The binder covers a patch of a RelE/ParE family toxin from Lachnospiraceae where two helices lie beside a strand, forming a hydrophobic surface rimmed by charged side chains. The binder is a 70-residue minibinder. All structures and outcomes here are computed predictions about the interface, and none is measured.

Target sequence: MLNVDFYHKSNGECSVREYLDSLTPKLRTKMLRSIMLLEEFGTGLRMPYSGAIGDGIFELRSIVGNDITRVLYFFVEGNTAILTNGFTKKTQKTPAGKIKKANLYRTDYYMKNNSKE

Starting binder, the first working design: GKSREEKIIEYLEEFLKVLGIRPGTSEDLLVELFRATYEEFAKEKPELKKYSEEKLEEILRKIQEERRKR

Here is the predicted structure of the unmutated complex.
Amino acid sequence: MLNVDFYHKSNGECSVREYLDSLTPKLRTKMLRSIMLLEEFGTGLRMPYSGAIGDGIFELRSIVGNDITRVLYFFVEGNTAILTNGFTKKTQKTPAGKIKKANLYRTDYYMKNNSKE
Amino acid sequence: GKSREEKIIEYLEEFLKVLGIRPGTSEDLLVELFRATYEEFAKEKPELKKYSEEKLEEILRKIQEERRKR
């Protein structure tokens, strides 16, 4: 089993929570179920539920049909994945700005947890 | 009878069991799952509505924290 945590900014804000809260109840429930699958299957979770998008960043997808929601994440030591940010897909490609934000949050995560380098 | 607080704890423990939430599940995920399912869950447990959702989340976090210590 994989531990799944949400990235929190230094001021306590959580981009993933804000994203989930912005979704309709149906879309929010579908993404929450995908997050539970990530917790259950860990690195065994594969397409279509998850895909690598480069540089150690992964994209989690909703588990059903007309899903348009995505959450980005990365793995850390201690059998843990950190969810960084979410977005609603408008094109086939993950927006470059969302990837840059995920990398920014990952860098910040490691800076705050420098004993785990 | 059981006190109102004891009933609420039992209901929230039932919530954890029914959804298959493990002690290792993060508090963030736990809270989001509770928020997403609270209306449906509370229909069967009207006593929960005597507490604010914020208070219920606080109790749920404490239950989860104690489960992790076991």

## S26M + R35Y

The binder's loop residue Ser26 hydrogen-bonds to the backbone of target Val4 and rests against Asp5, while its Arg35, in helix 2, forms a salt bridge with target Asp21. Is S26M + R35Y deleterious to binding? Yes, the prediction is far worse, with no reliable binding pose. Methionine lacks serine's hydroxyl and tyrosine lacks arginine's charge, so either could be responsible.

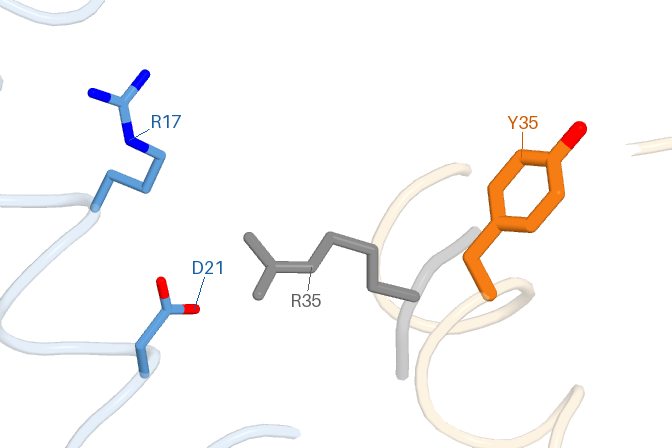
R35Y laid onto the earlier pose near target Arg17 and Asp21, with the old side chain gray, the new one orange and target residues blue. In every panel, a dashed line is a polar contact in that particular model; the discussion ignores those that don't recur across predictions.

## D28W

Binder Asp28, in helix 2, lies against target Phe6 and hydrogen-bonds to His8. Would D28W be worth keeping? No, predicted binding declines, and the placement becomes uncertain. The large indole probably fits poorly here and cannot accept a hydrogen bond as the carboxylate can.

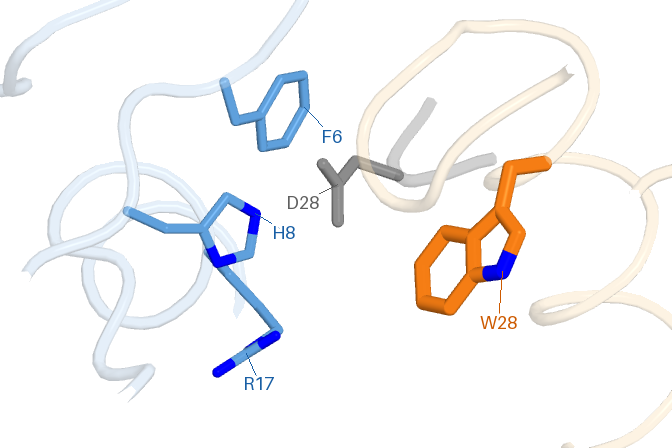
D28W laid onto the earlier pose beside target Phe6, His8 and Arg17.

## S26Y

Binder Ser26 sits against the target's strand at Val4 and Asp5. If only gains in binding count, does S26Y qualify? It doesn't: predicted binding drops steeply, and no dependable pose emerges. An aromatic ring likely needs more room than this spot offers.

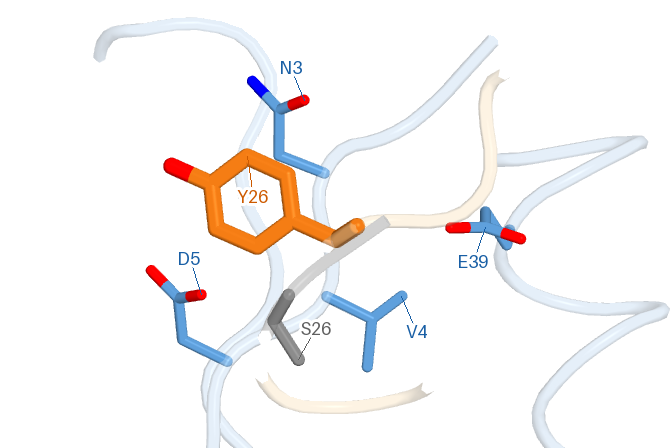
S26Y with target Asn3, Val4, Asp5 and Glu39.

## T25Q + S26M + E32D

In the binder's loop, Thr25 hydrogen-bonds to target Glu39 and Ser26 to Val4. Its Glu32, in helix 2, touches target Phe6 and Leu20, near the like charge of Asp21. Would T25Q + S26M + E32D be preferred over the working design? No, the working design is predicted to bind far better, and the variant has no settled pose. Bulk at position 26 is again a suspect, though the other mutations may contribute.

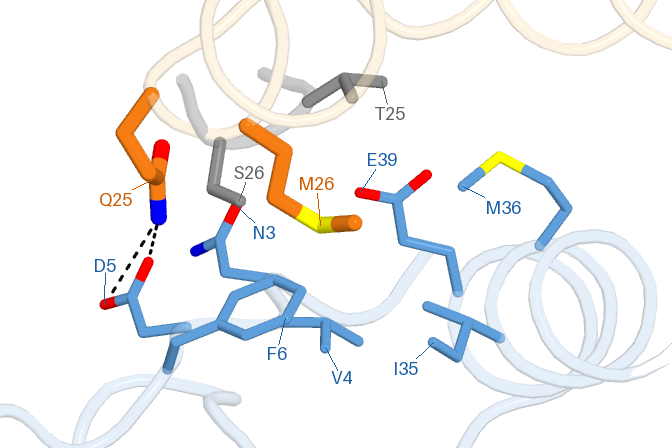
S26M and T25Q with target residues including Val4, Asp5 and Glu39.

## L19E + L29P + E32A

Binder Leu19, in helix 1, grazes target Met36. In helix 2, Leu29 meets target Ile35, and Glu32 meets Phe6 and Leu20. Does L19E + L29P + E32A weaken or strengthen binding? It weakens predicted binding greatly, leaving no credible pose. Proline can disrupt a helix, glutamate suits a hydrophobic patch poorly, and alanine has little reach, so all are plausible causes.

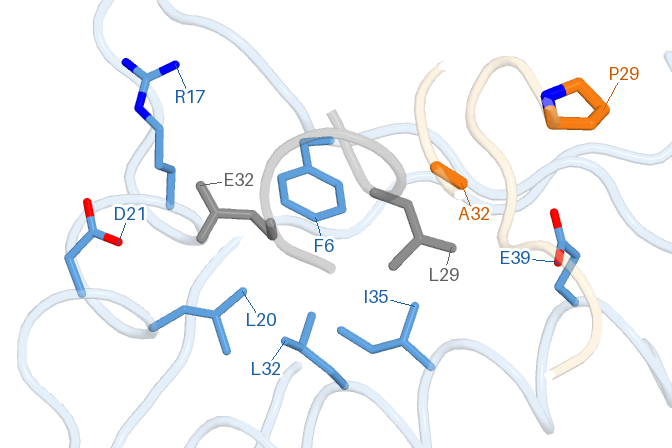
E32A and L29P laid onto the earlier pose, with target residues including Phe6, Leu20 and Ile35.

## L29A + E32N + L33A

Along the binder's helix 2, Leu29 contacts target Ile35, Glu32 contacts Phe6 and Leu20, and Leu33 contacts Leu32 and Met36. Does L29A + E32N + L33A affect binding? It seems to: predicted binding is much weaker, and the pose is unresolved. Shortening these side chains together may remove too much packing, but no single mutation can be blamed.

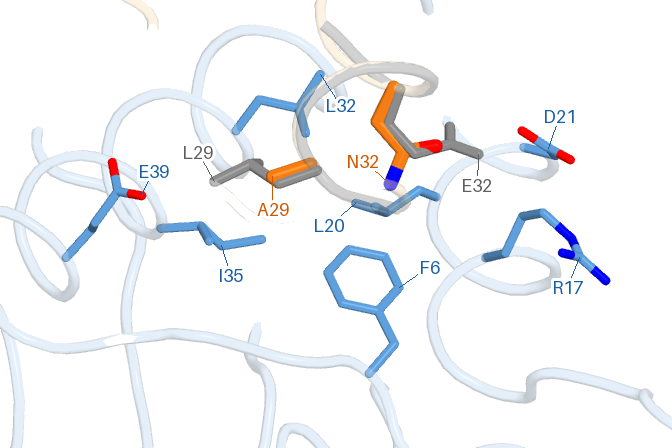
E32N and L29A laid onto the earlier pose, with target residues including Phe6, Leu20 and Ile35.

## L29W + L33H

Binder Leu29 and Leu33 cover the target's Leu32, Ile35 and Met36. Is L29W + L33H harmful to binding? Yes, severely so in the prediction, which finds no trustworthy pose. Rigid rings, one of them polar, may fit this surface less well than the leucines.

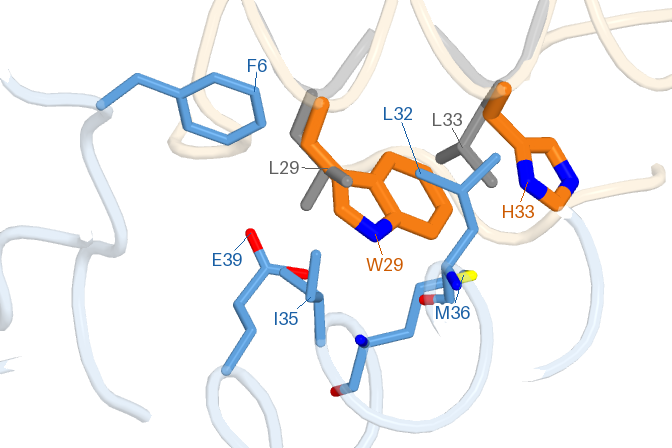
L29W and L33H laid onto the earlier pose at target Phe6, Leu32, Ile35, Met36 and Glu39.

## S26G

Binder Ser26 still holds its hydrogen bond to the backbone of target Val4. If S26G were adopted, would it be worth keeping? Yes, predicted binding improves. Gly26 only brushes target Val4 and Glu39, and binder Glu32 gains contact with target Arg17. The serine's bond is evidently dispensable, and a smaller, more flexible residue may help the loop settle. S26G enters the working design.

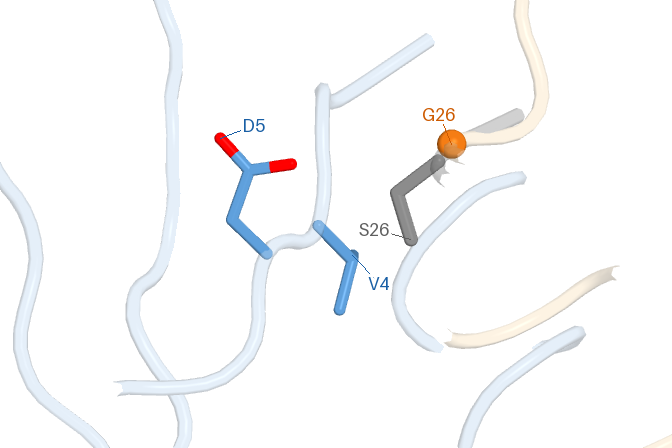
S26G beside target Val4 and Asp5.

## L19V + D28K + E39N

Binder Leu19 grazes target Met36, and Asp28 hydrogen-bonds to target His8 and the Phe6 backbone. The binder's own Glu39, in helix 2, has no lasting contact. Does L19V + D28K + E39N qualify as a gain? It does: predicted binding rises sharply.

The pose shifts. Val19 lies against target Leu32 and makes a backbone hydrogen bond to Arg33, Lys28 forms a salt bridge with target Asp5, and Asn39 hydrogen-bonds to target Asp21. The backbone of binder Gly26 now bonds to target Glu39, while Thr25 loses its bond there. Better matching to the target's acidic rim is a likely reason, though the credit cannot be divided. All three mutations are carried forward.

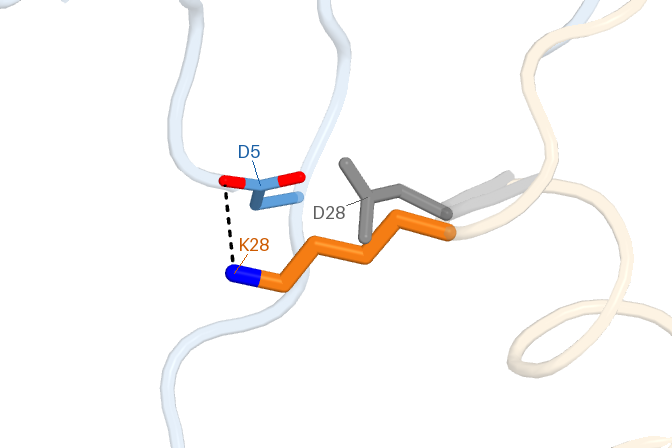
D28K beside target Asp5, with the old binder laid onto the new pose.

## A36L

Binder Ala36, in helix 2, sits against target Leu20. Would A36L be preferred for engaging the target? No, the working design has better predicted binding. Leu36 also reaches target Phe6 and Arg17, but binder Glu32 loses its hydrogen bond to target His8, and Asn39 loses its bond to Asp21. The added bulk seems to push neighbors away from their polar partners.

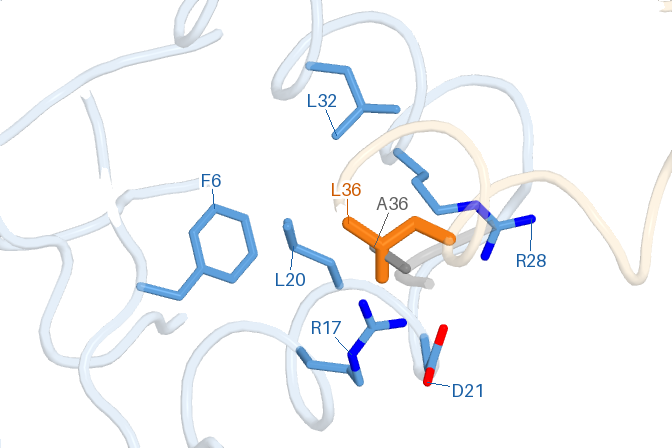
A36L among target Phe6, Arg17, Leu20, Asp21, Arg28 and Leu32.

## L33F + N39E

Binder Leu33 touches target Met36, and Asn39 bonds to target Asp21. Does L33F + N39E weaken or strengthen binding? It is predicted to weaken it greatly. Phe33 spreads over target Phe6, Leu32, Ile35 and Met36, but the restored glutamate puts negative charge beside Asp21, and binder Glu40 loses its salt bridge to target Arg28. Repulsion, crowding or both may outweigh the extra packing.

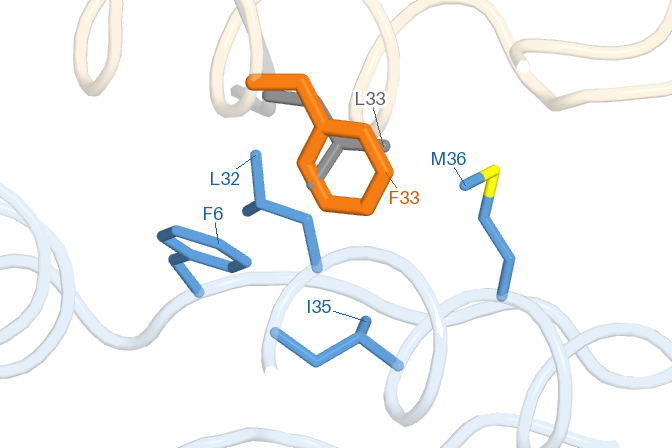
L33F against target Phe6, Leu32, Ile35 and Met36.

## E40K

Binder Glu40, in helix 2, rests on target Pro25 and pairs with Arg28. Does E40K affect binding? It appears to: predicted binding weakens. Lys40 still touches Arg28, but the salt bridge and Pro25 contact are gone. Turning an attractive charge pair into a like one probably explains the loss.

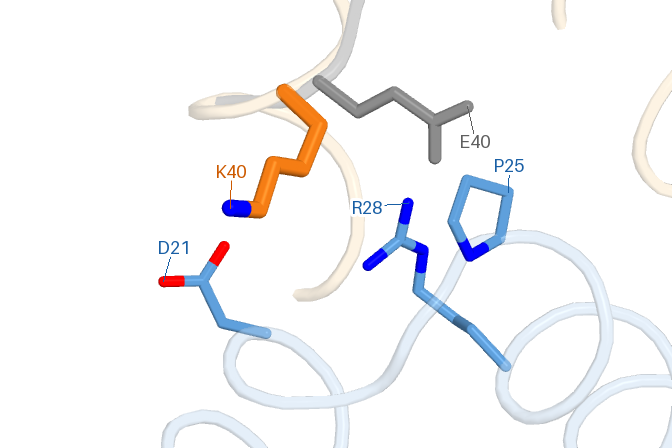
E40K near target Asp21, Pro25 and Arg28.

## V18K + R22K + N39D

Binder Val18, in helix 1, makes a backbone hydrogen bond to target Arg33. Its loop residue Arg22 pairs with target Glu40, and Asn39 bonds to target Asp21. Is V18K + R22K + N39D deleterious? Yes, predicted binding falls. Both lysines preserve the earlier interactions, whereas Asp39 trades a hydrogen bond for a like charge near Asp21. That makes N39D the likeliest cause, although it is not tested alone.

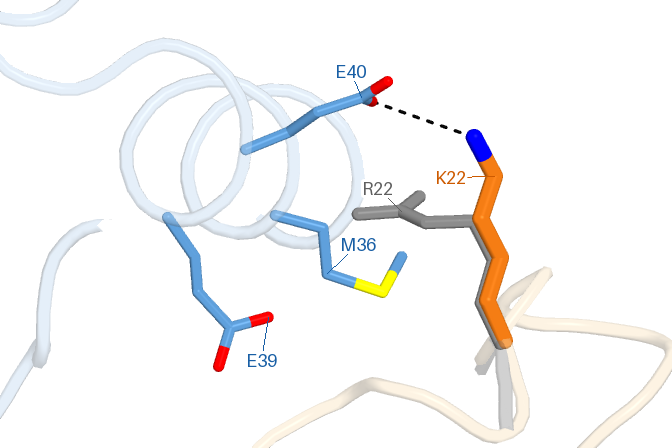
R22K near target Met36, Glu39 and Glu40.

## L33A + T37A + K55E

Binder Leu33 touches target Met36, Thr37 in helix 2 skims target Arg28 and Leu32, and Lys55 in helix 4 has no regular contact. Would L33A + T37A + K55E be worth keeping? No, predicted binding declines markedly. Ala33 meets target Leu32, Ala37 skims only Arg28, and Glu55 makes no lasting contact. Binder Leu29 exchanges target Val4 for Met36. These modest changes do not explain so large a loss.

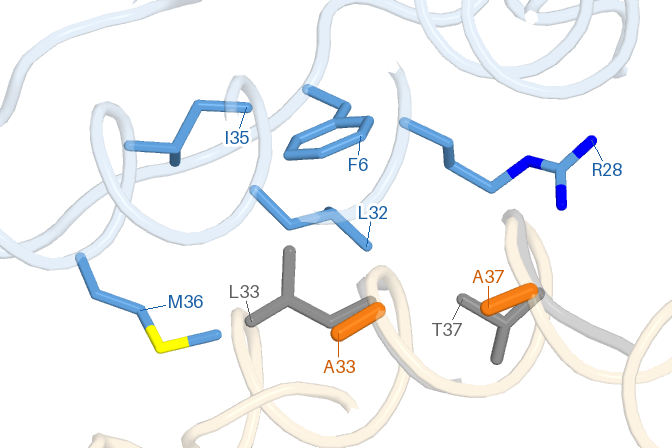
L33A and T37A with target Phe6, Arg28, Leu32, Ile35 and Met36.

## L33A + T37S

Again, binder Leu33 lies on target Met36, and Thr37 lightly touches Arg28 and Leu32. Does L33A + T37S count as a gain? It does: predicted binding goes up, and both mutations join the working design.

Ala33 meets target Leu32, Ser37 keeps the light contacts, and binder Leu29 moves from target Val4 to Met36. Binder Glu40 loses its salt bridge to target Arg28, so the contacts do not clearly account for the gain. Because the previous variant shares L33A, the difference between them lies in serine versus alanine at 37, in K55E, or in both.

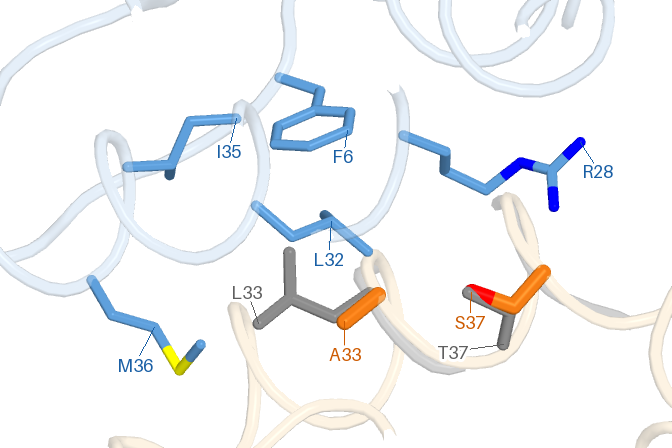
L33A and T37S with target Phe6, Arg28, Leu32, Ile35 and Met36.

## G26S + R70Q

Binder Gly26 bonds through its backbone to target Glu39, while Arg70, at the chain's end, has no steady partner. Would G26S + R70Q be preferred? No, predicted binding is about equal, so the working design stays. Ser26 keeps the backbone bond and adds another hydrogen bond to target Glu39, while Gln70 remains unengaged. Glycine's earlier advantage may have depended on the earlier pose.

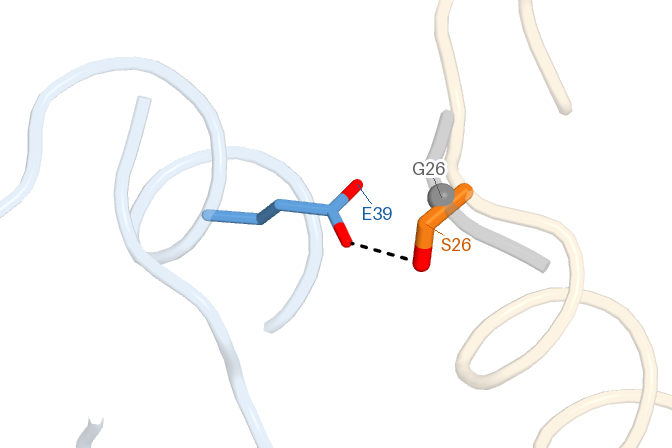
G26S beside target Glu39.

## V18D + E40G + L56H

Binder Val18 now grazes target Thr29, Glu40 rests on target Pro25, and Leu56 in helix 4 has no steady target contact. Does V18D + E40G + L56H weaken or strengthen binding? It weakens predicted binding drastically, and no reliable pose remains. Glycine could loosen helix 2 and forfeit the Pro25 contact, and histidine might disturb the binder's own packing.

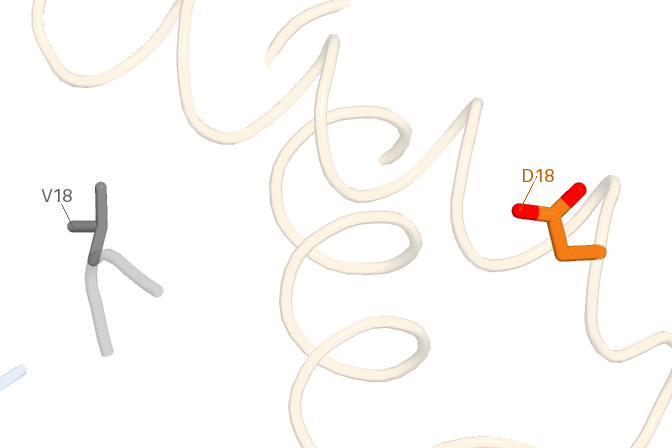
V18D laid onto the earlier pose, with no target residue close enough to draw.

## K17R + V18D + L48F

Binder Lys17 in helix 1 and Leu48 in helix 3 have no persistent target contacts, and Val18 grazes target Thr29. Does K17R + V18D + L48F affect binding? It seems to: the prediction is far weaker. Asp18 makes a backbone hydrogen bond to target Arg33, while the other new residues stay unengaged. Binder Glu32 gains a salt bridge to target Arg17, and Asn39 loses its packing against Asp21. The contacts leave the size of the drop unexplained.

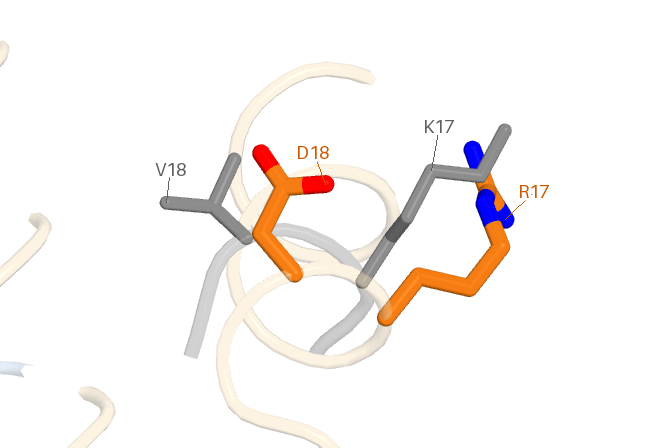
V18D and K17R, with no target residue close enough to draw.

## V18D + Y51F + R70Q

Binder Val18 lightly touches target Thr29, while the loop residues Tyr51 and Arg70 lack steady target partners. Is V18D + Y51F + R70Q deleterious? No, it is predicted to be neutral, and the working design is retained. Asp18 again bonds through its backbone to target Arg33, while Phe51 and Gln70 make no lasting contact. Aspartate therefore seems tolerated, which points to its companion mutations in the two preceding variants.

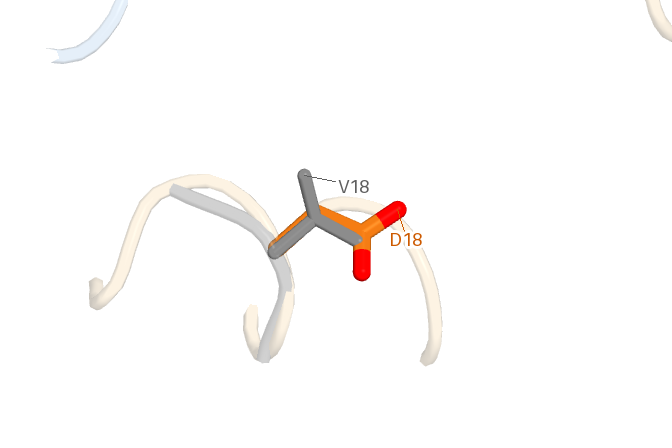
V18D, with no target residue close enough to draw.

## What the predictions favor

The best design carries L19V + S26G + D28K + L33A + T37S + E39N. It has a confidently modelled interface and is predicted to bind far better than the start.

Final sequence: GKSREEKIIEYLEEFLKVVGIRPGTGEKLLVEAFRASYNEFAKEKPELKKYSEEKLEEILRKIQEERRKR

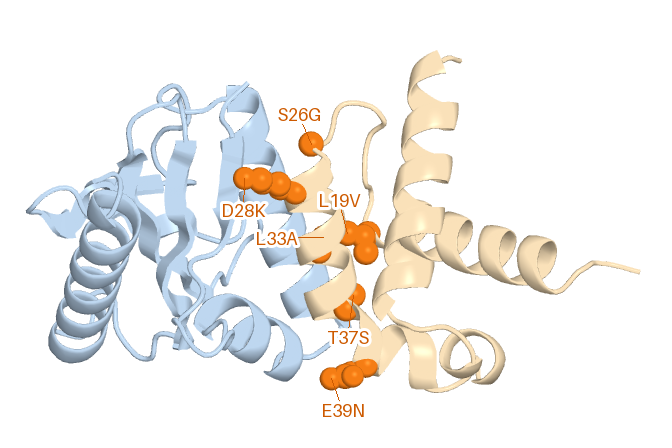
The final complex, with the target pale blue, the binder pale orange and side chains that differ from the start shown as orange spheres.

The predictions favor modest aliphatic side chains over the target's hydrophobic center. Binder Leu29 covers target Ile35 and Met36, with Ile21 also on Met36. Binder Val19 and Ala33 meet target Leu32, and Ala36 fits against target Leu20. Small residues suit the binder's edge too: glycine or serine at 26, whose backbone bonds to target Glu39, and serine at 37.

Around the rim, they favor complementary polar groups. Binder Lys28 pairs with target Asp5, neutral Asn39 bonds to Asp21, and Glu32 lies on Phe6 while bonding to His8. Binder Arg35 and Glu53 engage target Arg17, and Glu40 rests on target Pro25.

They disfavor bulk at binder positions 26 and 36, tryptophan at 28 and lysine at 40. Rings at 29 or 33 and acids at 39 also look unfavorable, though these are introduced only alongside other mutations. On this target, extra contact alone does not ensure better predicted binding.